# Mutating a minibinder against a PemK/MazF family toxin

The target, a type II toxin-antitoxin system PemK/MazF family toxin from Actinomycetota: MNRGDVYSIILPQNAGHEISGKRFAVILQSDAFLPRSVVIIAPTSQSARPIVLRPQIEIGGDITRVVLDQVRAVSIDRLKDHIGTIEVHEQWAIDDAIRALFGLN

The starting design, a 63-residue minibinder: MNKKHARRLVDLILLFIEYSAIKILKKEGEITAEQAEKIKNEIKKEIKELSKEVEKDEEKEAQ

A model of the two together, with the target as the first chain:
Amino acid sequence: MNRGDVYSIILPQNAGHEISGKRFAVILQSDAFLPRSVVIIAPTSQSARPIVLRPQIEIGGDITRVVLDQVRAVSIDRLKDHIGTIEVHEQWAIDDAIRALFGLN
Amino acid sequence: MNKKHARRLVDLILLFIEYSAIKILKKEGEITAEQAEKIKNEIKKEIKELSKEVEKDEEKEAQ
């Protein structure tokens, strides 16, 4: 399990309108902090509105968006199948968006 | 800001997010109390060590 790996995941339903159910998830934390029982992920959505906090990526030839406004800590047990790994330029776009979300530009 | 400095800031953000979530994950039964305590201690150490590296990054950029 490495940074930028994409897994299938089943997300629990929360009180709000957060993404739930069967999704893909991108691993966000650096390899130096893996493995452990909790991982930090962002879910993906093909229908997400294209804003700065939702960088575009490609999974298995399909275009989708990483929904960084819904970054979550999850149990590693919720990660199911390894689907692939995002490109380096996609990882940089995600990092830029995370810094922008927290005002660290 | 060079890419290493930028990445260390992202790592700090993610460590703080993870740390703040541990109590909730334990309460929801997603992790055990033993897992929660172990991870909290790991994250505290990682934040402390990474903060020192970020301080060095910022000192270099202030030159």
């Amino acid at each position: 399990m490495n940074r930028g790996d994409v897994y299938s995941i089943i997300l629990p339903q929360n009180a709000g309108h957060e993404i739930s159910g069967k999704r893909f998830a991108v691993i966000l934390q650096s390899d130096a902090f893996l493995p452990r029982s909790v991982v930090i992920i962002a879910p993906t959505s093909q229908s997400a509105r294209p804003i700065v906090l939702r960088p575009q990526i490609e999974i298995g030839g399909d275009i989708t968006r990483v929904v960084l406004d819904q970054v979550r800590a999850v149990s590693i047990d919720r990660l199911k199948d390894h689907i692939g790994t995002i490109e380096v330029h996609e990882q940089w776009a995600i990092d830029d968006a995370i810094r922008a979300l927290f005002g660290l530009n | 800001m060079n890419k290493k400095h930028a990445r260390r800031l992202v790592d700090l953000i993610l460590l703080f997010i993870e740390y703040s979530a541990i109590k909730i994950l334990k309460k929801e039964g997603e992790i055990t109390a033993e897992q929660a305590e172990k991870i909290k201690n790991e994250i505290k150490k990682e934040i402390k060590e990474l903060s020192k590296e970020v301080e060095k990054d910022e000192e270099k950029e202030a030159q």

At one end of the site, the target presents a helix carrying Trp92, Asp95, Asp96, Ile98, Arg99 and Phe102. Beside it runs a loop with Leu28, Ser30, Phe33 and Arg36, leading to a strand with Val38 and Ile40. The binder lays its first helix across this surface, while its connecting loop and second helix cover the region around the target's Arg36 and Val38.

All structures here are computed, and every effect on binding is a prediction model's judgment of the interface, not a measurement. Each candidate is compared with the parent sequence, the best design up to that point.

## Asp11Arg

Asp11Arg is predicted to be severely damaging. In the first helix, Asp11 hydrogen-bonds to the target's Ser30 and rests against Phe33. With arginine, the model cannot place the binder confidently. A long cation probably fits poorly between the target's Arg3 and Arg36.

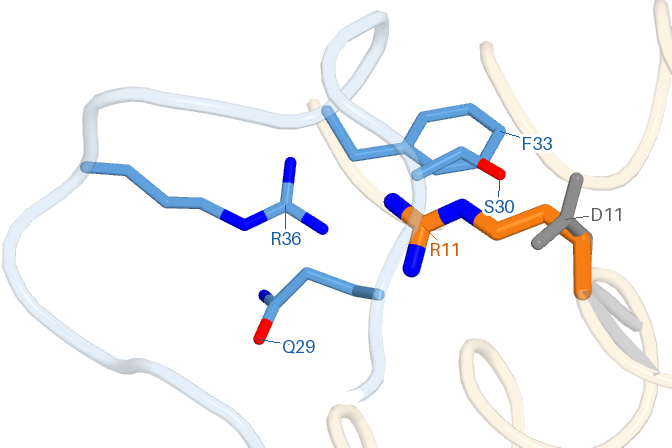
Asp11Arg laid onto the parent's pose near Ser30, Phe33 and Arg36, with the old side chain gray, the new one orange and target residues blue. Each close-up shows one of several predicted models, with close polar atoms joined by dashes; only those that persist from model to model count as bonds in the text.

## Lys3Arg

Lys3Arg makes the binder more likely to bind, by the model. Lysine, near the start of the first helix, only lies against the target's Trp92. Arginine keeps that contact and adds a salt bridge to Asp96, which apparently outweighs its proximity to the target's Arg99. This becomes the parent sequence.

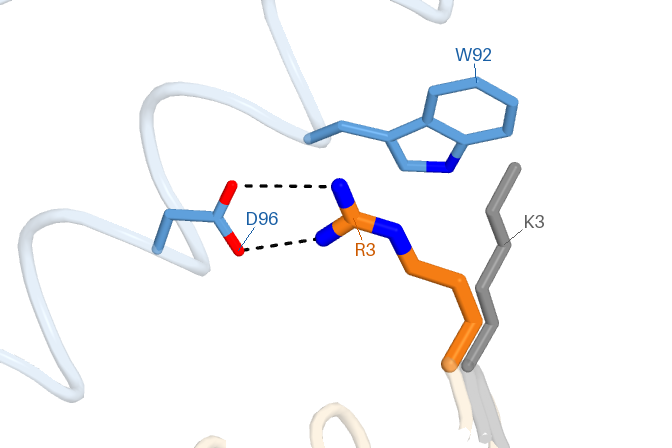
Lys3Arg beside the target's Trp92 and Asp96.

## Ile31Met

Ile31Met is predicted to be strongly damaging. From the connecting loop, isoleucine packs against the target's Val38, which methionine only grazes. The binder's Ile22 also leaves Val38, and its Gln35 leaves the target's Ser37, suggesting that the branched side chain holds this corner in shape.

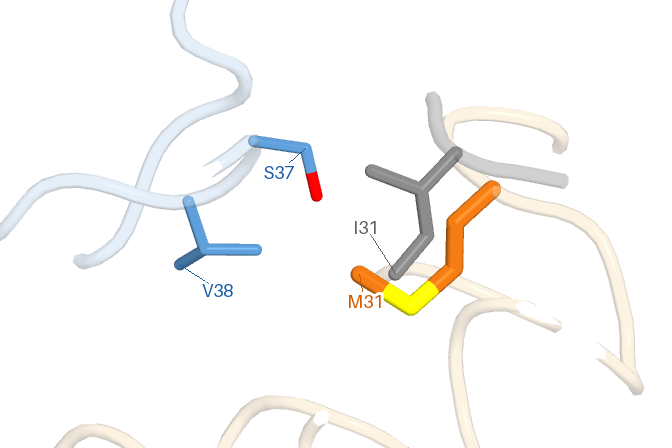
Ile31Met near the target's Ser37 and Val38.

## Arg7Gln

With Arg7Gln the binder is less likely to bind, by the model. Although close to the target's Arg3, Arg7 forms a salt bridge with Asp95 and hydrogen-bonds to Ser30 and the Leu28 backbone. Glutamine, shorter and neutral, merely brushes Asp95, and packing loosens further along the helix.

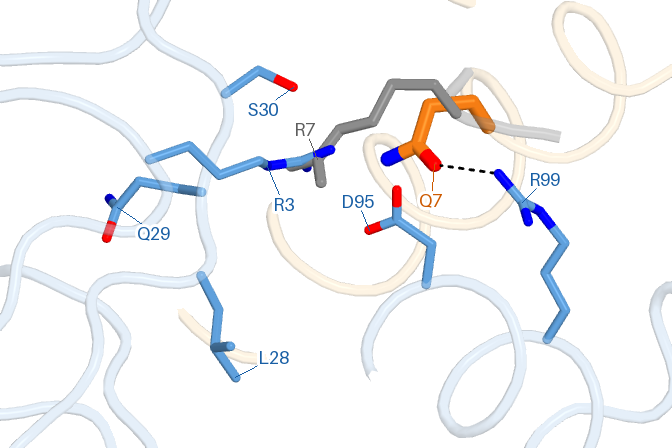
Arg7Gln among the target's Arg3, Leu28, Ser30 and Asp95.

## Leu25Gly, Glu42Gln, Glu46Phe and Leu50Ile

Together, Leu25Gly, Glu42Gln, Glu46Phe and Leu50Ile are predicted to be very damaging. No reliable pose emerges. The set removes the leucine covering the target's Val38 and Ala73, along with the second helix's salt bridges to Arg36, while position 50 had little contact to lose. No single mutation can be blamed.

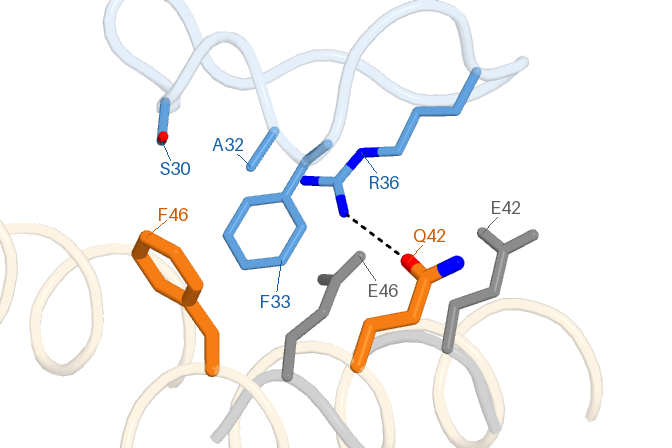
Glu46Phe and Glu42Gln near the target's Phe33 and Arg36.

## Arg3Gln, Arg7Asn, Leu14Ile and Glu18Leu

The candidate with Arg3Gln, Arg7Asn, Leu14Ile and Glu18Leu is less likely to bind, by the model. Ile14 extends its packing from the target's Leu28 to Gln29 and Ile40, and Leu18 still covers Val38 and Ile40. However, the salt bridges to Asp96, Asp95 and Arg36 all disappear, and the extra packing seems not to compensate.

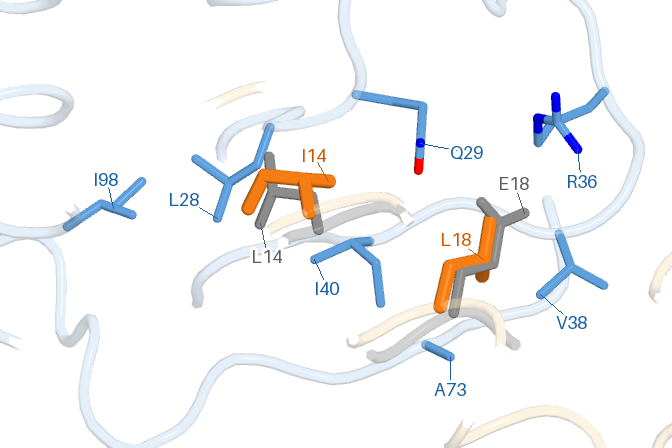
Glu18Leu and Leu14Ile among the target's Leu28, Gln29, Arg36, Val38 and Ile40.

## Glu18Asp

Glu18Asp is predicted to be highly damaging. Midway along the first helix, aspartate keeps the salt bridge to the target's Arg36 and gains a hydrogen bond to Gln29, but no longer covers Val38. The binder's Gln35 and Ile39 lose contacts too. Glutamate's extra methylene probably lets it pair and pack at once.

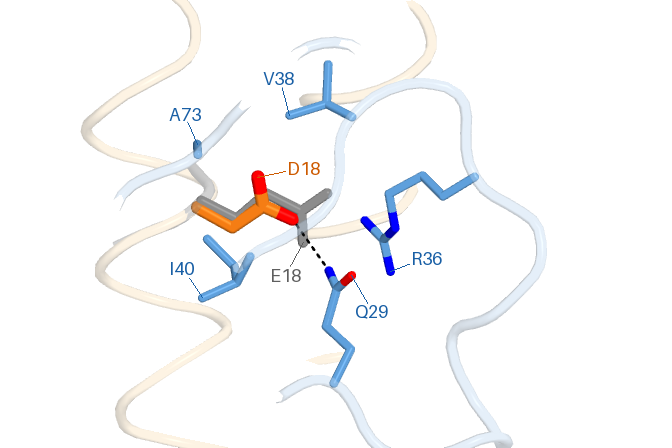
Glu18Asp near the target's Gln29, Arg36, Val38 and Ile40.

## Arg3Phe

The model predicts Arg3Phe to be damaging. An aromatic ring could in principle stack on the target's Trp92, but this one finds no lasting contact, and the salt bridge to Asp96 is gone.

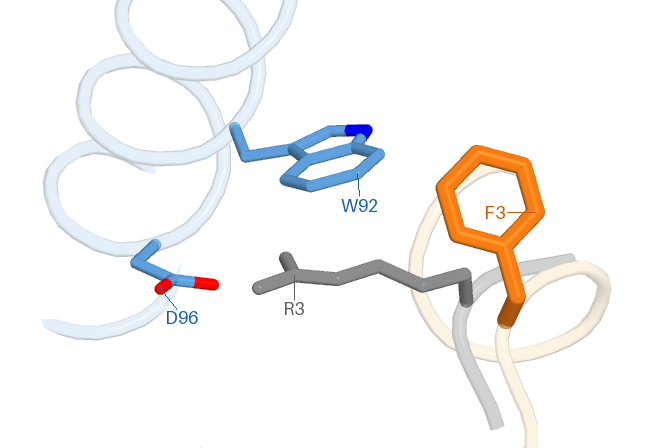
Arg3Phe with the target's Trp92 and Asp96.

## Asp11Asn

Asp11Asn leaves the binder much less likely to bind, by the model. Asparagine still touches the target's Phe33, but the hydrogen bond to Ser30 is lost, as is the one from the binder's Arg7. Since the size hardly changes, the carboxylate itself appears to organize this polar cluster.

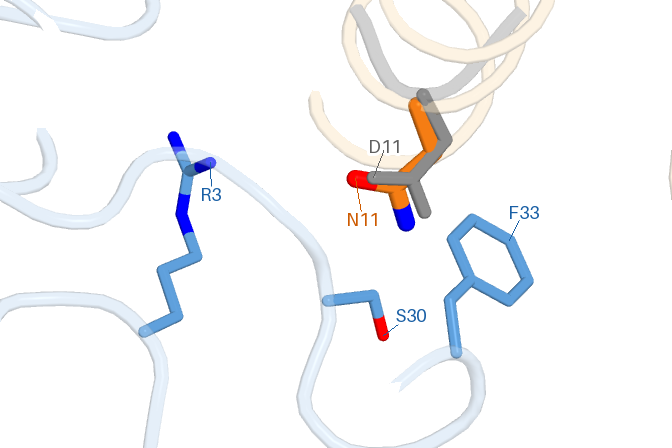
Asp11Asn near the target's Arg3, Ser30 and Phe33.

## Arg3Lys, Gln35Glu, Ile39Thr and Glu46Asn

Combining Arg3Lys, Gln35Glu, Ile39Thr and Glu46Asn is predicted to be severely damaging. Lys3 gives up the target's Asp96, Glu35 loses the hydrogen bond to Ser37, Thr39 retains only Val38, and Asn46 offers Arg36 a hydrogen bond in place of a salt bridge. The return to lysine probably contributes, given the earlier comparison at that position.

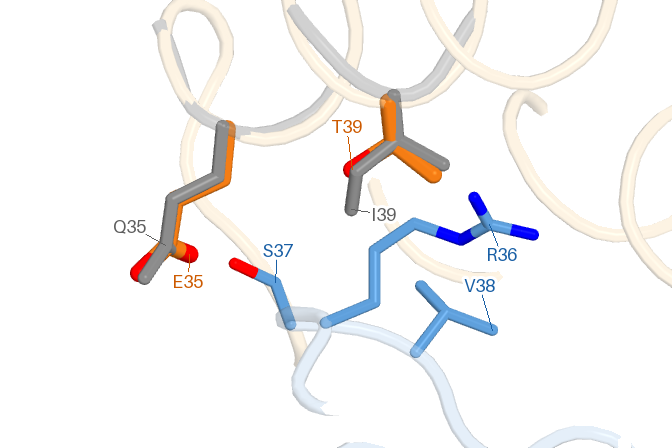
Ile39Thr and Gln35Glu beside the target's Arg36, Ser37 and Val38.

## Arg3Ala

Arg3Ala makes binding far less likely, by the model. A methyl group reaches neither Trp92 nor Asp96 on the target, so this end of the helix presumably loses its anchor. The contacts do not explain why alanine costs more than phenylalanine.

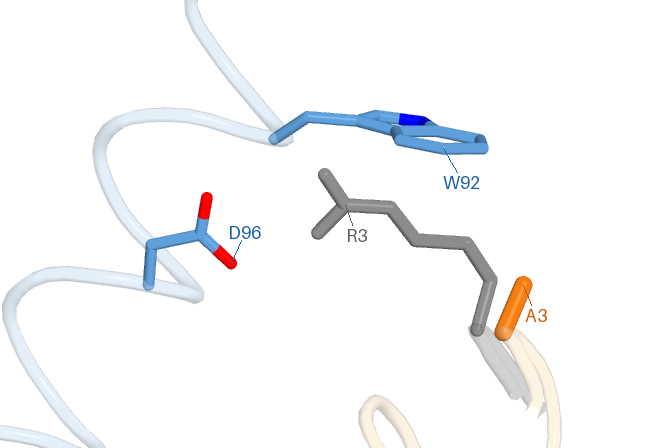
Arg3Ala near the target's Trp92 and Asp96.

## Ala6Gly

Ala6Gly is predicted to be advantageous. Alanine packs against the target's Arg99, whereas glycine hardly meets it. The binder's Asp11 gains a hydrogen bond to the backbone of the target's Ser30, although Ile17 slips away from Val71. Glycine usually destabilizes a helix, but here it may let the helix settle more favorably. The mutation joins the parent sequence.

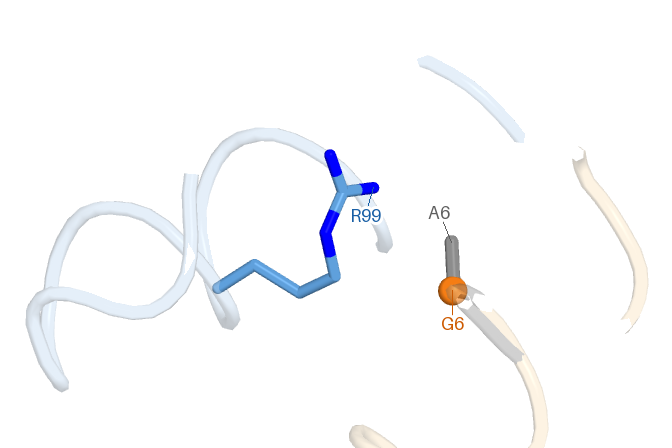
Ala6Gly next to the target's Arg99.

## Glu42Met

Glu42Met is predicted to be tolerated, with essentially no change. Methionine drops the salt bridge to the target's Arg36, and the binder's Gln35 loses its hydrogen bond to Ser37. The binder's Glu18 and Glu46 still pair with Arg36, which may make Glu42 dispensable. The parent stays.

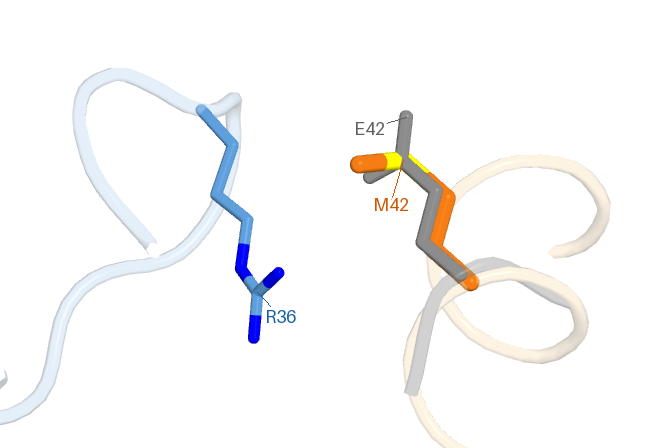
Glu42Met beside the target's Arg36.

## Arg3Leu, Glu18Tyr, Glu42Gln and Glu46Phe

With Arg3Leu, Glu18Tyr, Glu42Gln and Glu46Phe, the binder is far less likely to bind, by the model. Its placement becomes uncertain. Every acidic partner of the target's Arg36 is removed, as is the arginine that pairs with Asp96. Lost charge pairing is a plausible cause, though tyrosine's bulk may also matter.

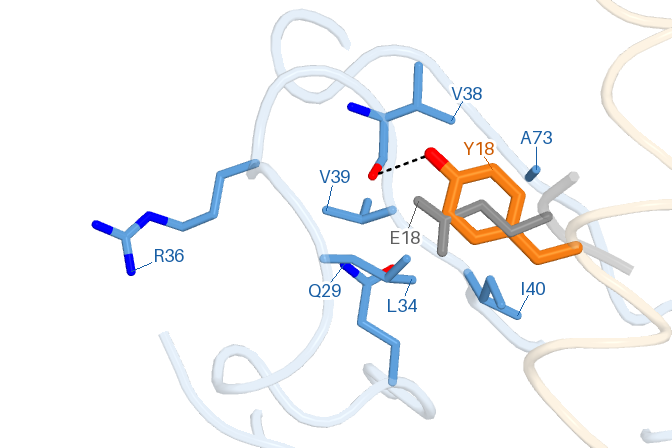
Glu18Tyr among the target's Gln29, Arg36, Val38 and Ile40.

## Ile17Leu, Ile39Thr, Ile43Val and Glu46Asp

The set Ile17Leu, Ile39Thr, Ile43Val and Glu46Asp is predicted to be advantageous. Positions 17 and 43 touch the target only lightly before and after. Thr39 keeps the target's Val38 but releases Arg36 and Ser37, while the binder's Glu42 now packs against Arg36. Asp46 preserves both that residue's salt bridge and the contact with Phe33. The contacts offer no clear reason for the gain, and all four mutations enter the parent sequence together.

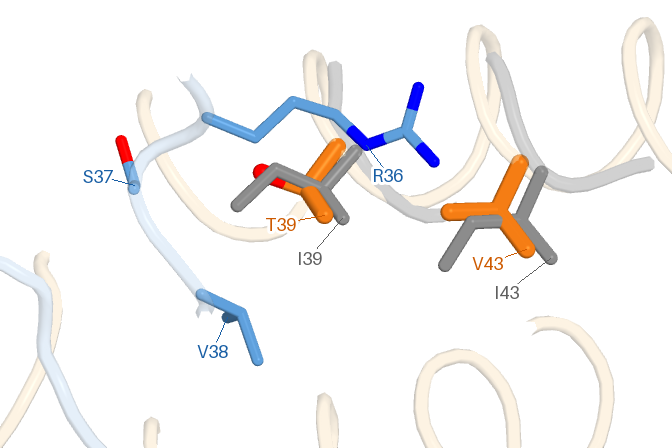
Ile39Thr and Ile43Val near the target's Arg36, Ser37 and Val38.

## Arg7Gln, Leu9Asn, Asp11Glu and Leu17Ile

Arg7Gln, Leu9Asn, Asp11Glu and Leu17Ile together make binding much less likely, by the model. Gln7 again abandons the arginine's polar network. Glu11 keeps a hydrogen bond to the target's Ser30 but loses its backbone and Phe33. Ile17 picks up Phe102, and position 9 remains peripheral. Arg7Gln, already unfavorable alone, probably accounts for part of the loss.

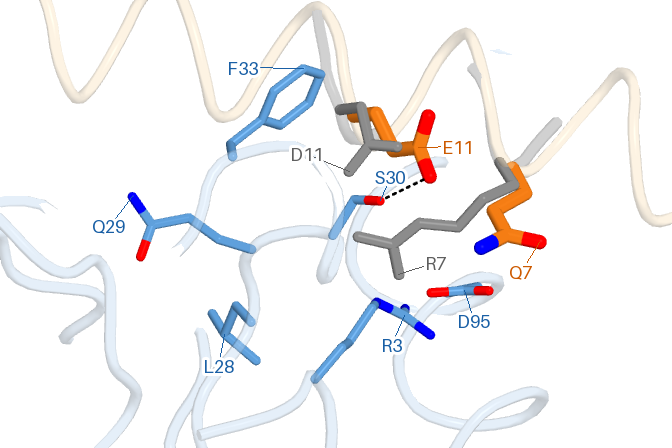
Arg7Gln and Asp11Glu among the target's Leu28, Ser30, Phe33 and Asp95.

## Asn2Thr, Lys23Pro, Lys40Arg and Lys60Glu

Asn2Thr, Lys23Pro, Lys40Arg and Lys60Glu are predicted to be tolerated as a group, leaving the outcome about level. None of these positions holds a steady target contact before or after. Proline within the first helix could still impair folding, which an interface prediction may miss. The parent is retained.

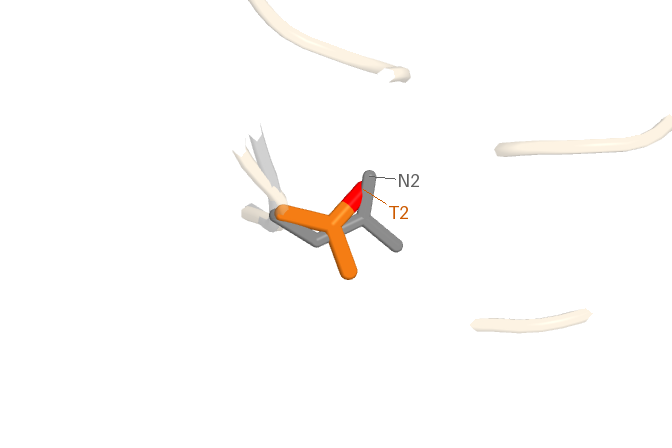
Asn2Thr, with no target residue close enough to be drawn.

## Arg7Phe

Arg7Phe is predicted to be strongly damaging. The ring lies against the target's Asp95 but cannot supply the salt bridge or the hydrogen bonds to Leu28 and Ser30. The binder's Asp11 gains a salt bridge to the target's Arg3, yet the binder's own Arg3 comes off Trp92. Bulk seems no substitute for a guanidinium group here.

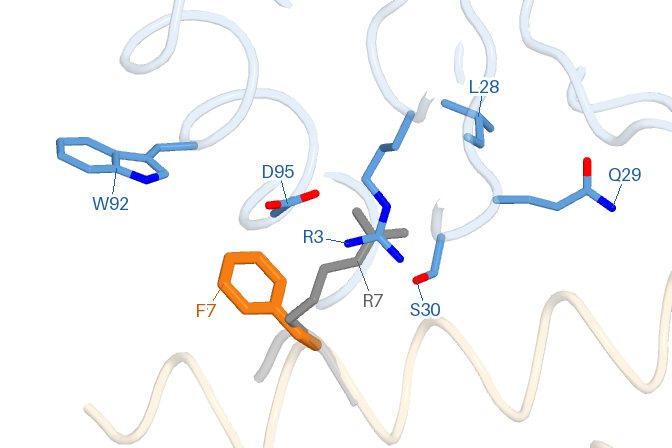
Arg7Phe among the target's Arg3, Leu28, Ser30, Trp92 and Asp95.

## Glu30Asp

Glu30Asp leaves the binder about as likely to bind, by the model. Either acid in the connecting loop forms a salt bridge with the target's Arg78 and a backbone hydrogen bond to Ser75. Loop flexibility may absorb the shortening. The parent keeps Glu30.

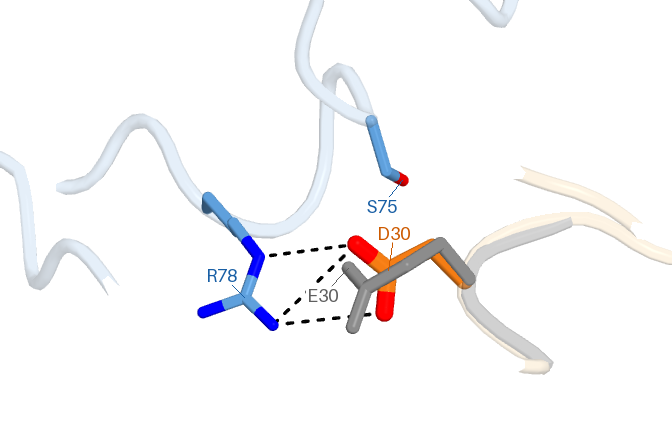
Glu30Asp near the target's Ser75 and Arg78.

## The final design and what the target wants

The best design overall carries Lys3Arg, Ala6Gly, Ile17Leu, Ile39Thr, Ile43Val and Glu46Asp. By the model, it is far more likely to bind than the starting design, and its interface is confidently predicted.

Its sequence: MNRKHGRRLVDLILLFLEYSAIKILKKEGEITAEQAEKTKNEVKKDIKELSKEVEKDEEKEAQ

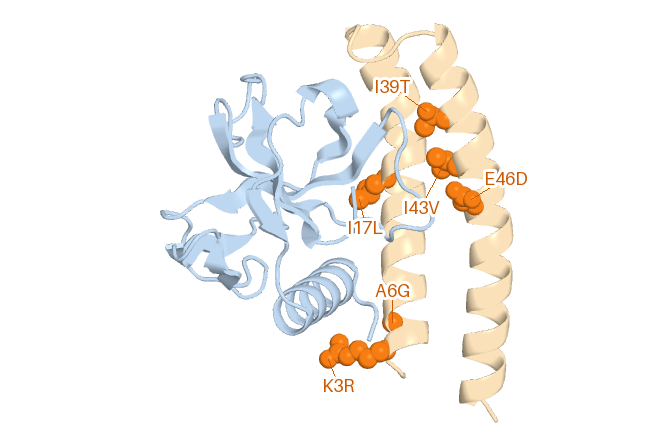
The final complex, with the target pale blue, the binder pale orange and the side chains that differ from the start as orange spheres.

The predictions favor a first helix anchored by precise polar contacts. Binder position 3 wants arginine for the target's Trp92 and Asp96, position 7 arginine for Asp95, Ser30 and the Leu28 backbone, and position 11 aspartate for Ser30. Glycine is preferred to alanine at position 6, facing the target's Arg99.

Around the target's Arg36, the favored arrangement has glutamate at binder position 18, long enough to cover Val38 too, and retains an acid at 46, while position 42 can give up its charge. Either acid at 30 serves the target's Arg78. Isoleucine is favored over methionine at 31, against the target's Val38. The binder's Val10, Ile13, Leu14, Leu15 and Leu25 supply hydrophobic packing, though none is tested alone.

The predictions argue against neutral replacements for either arginine, removing or reversing the charge at 11, shortening Glu18, and sets of mutations that strip the target's Arg36 of its acidic partners.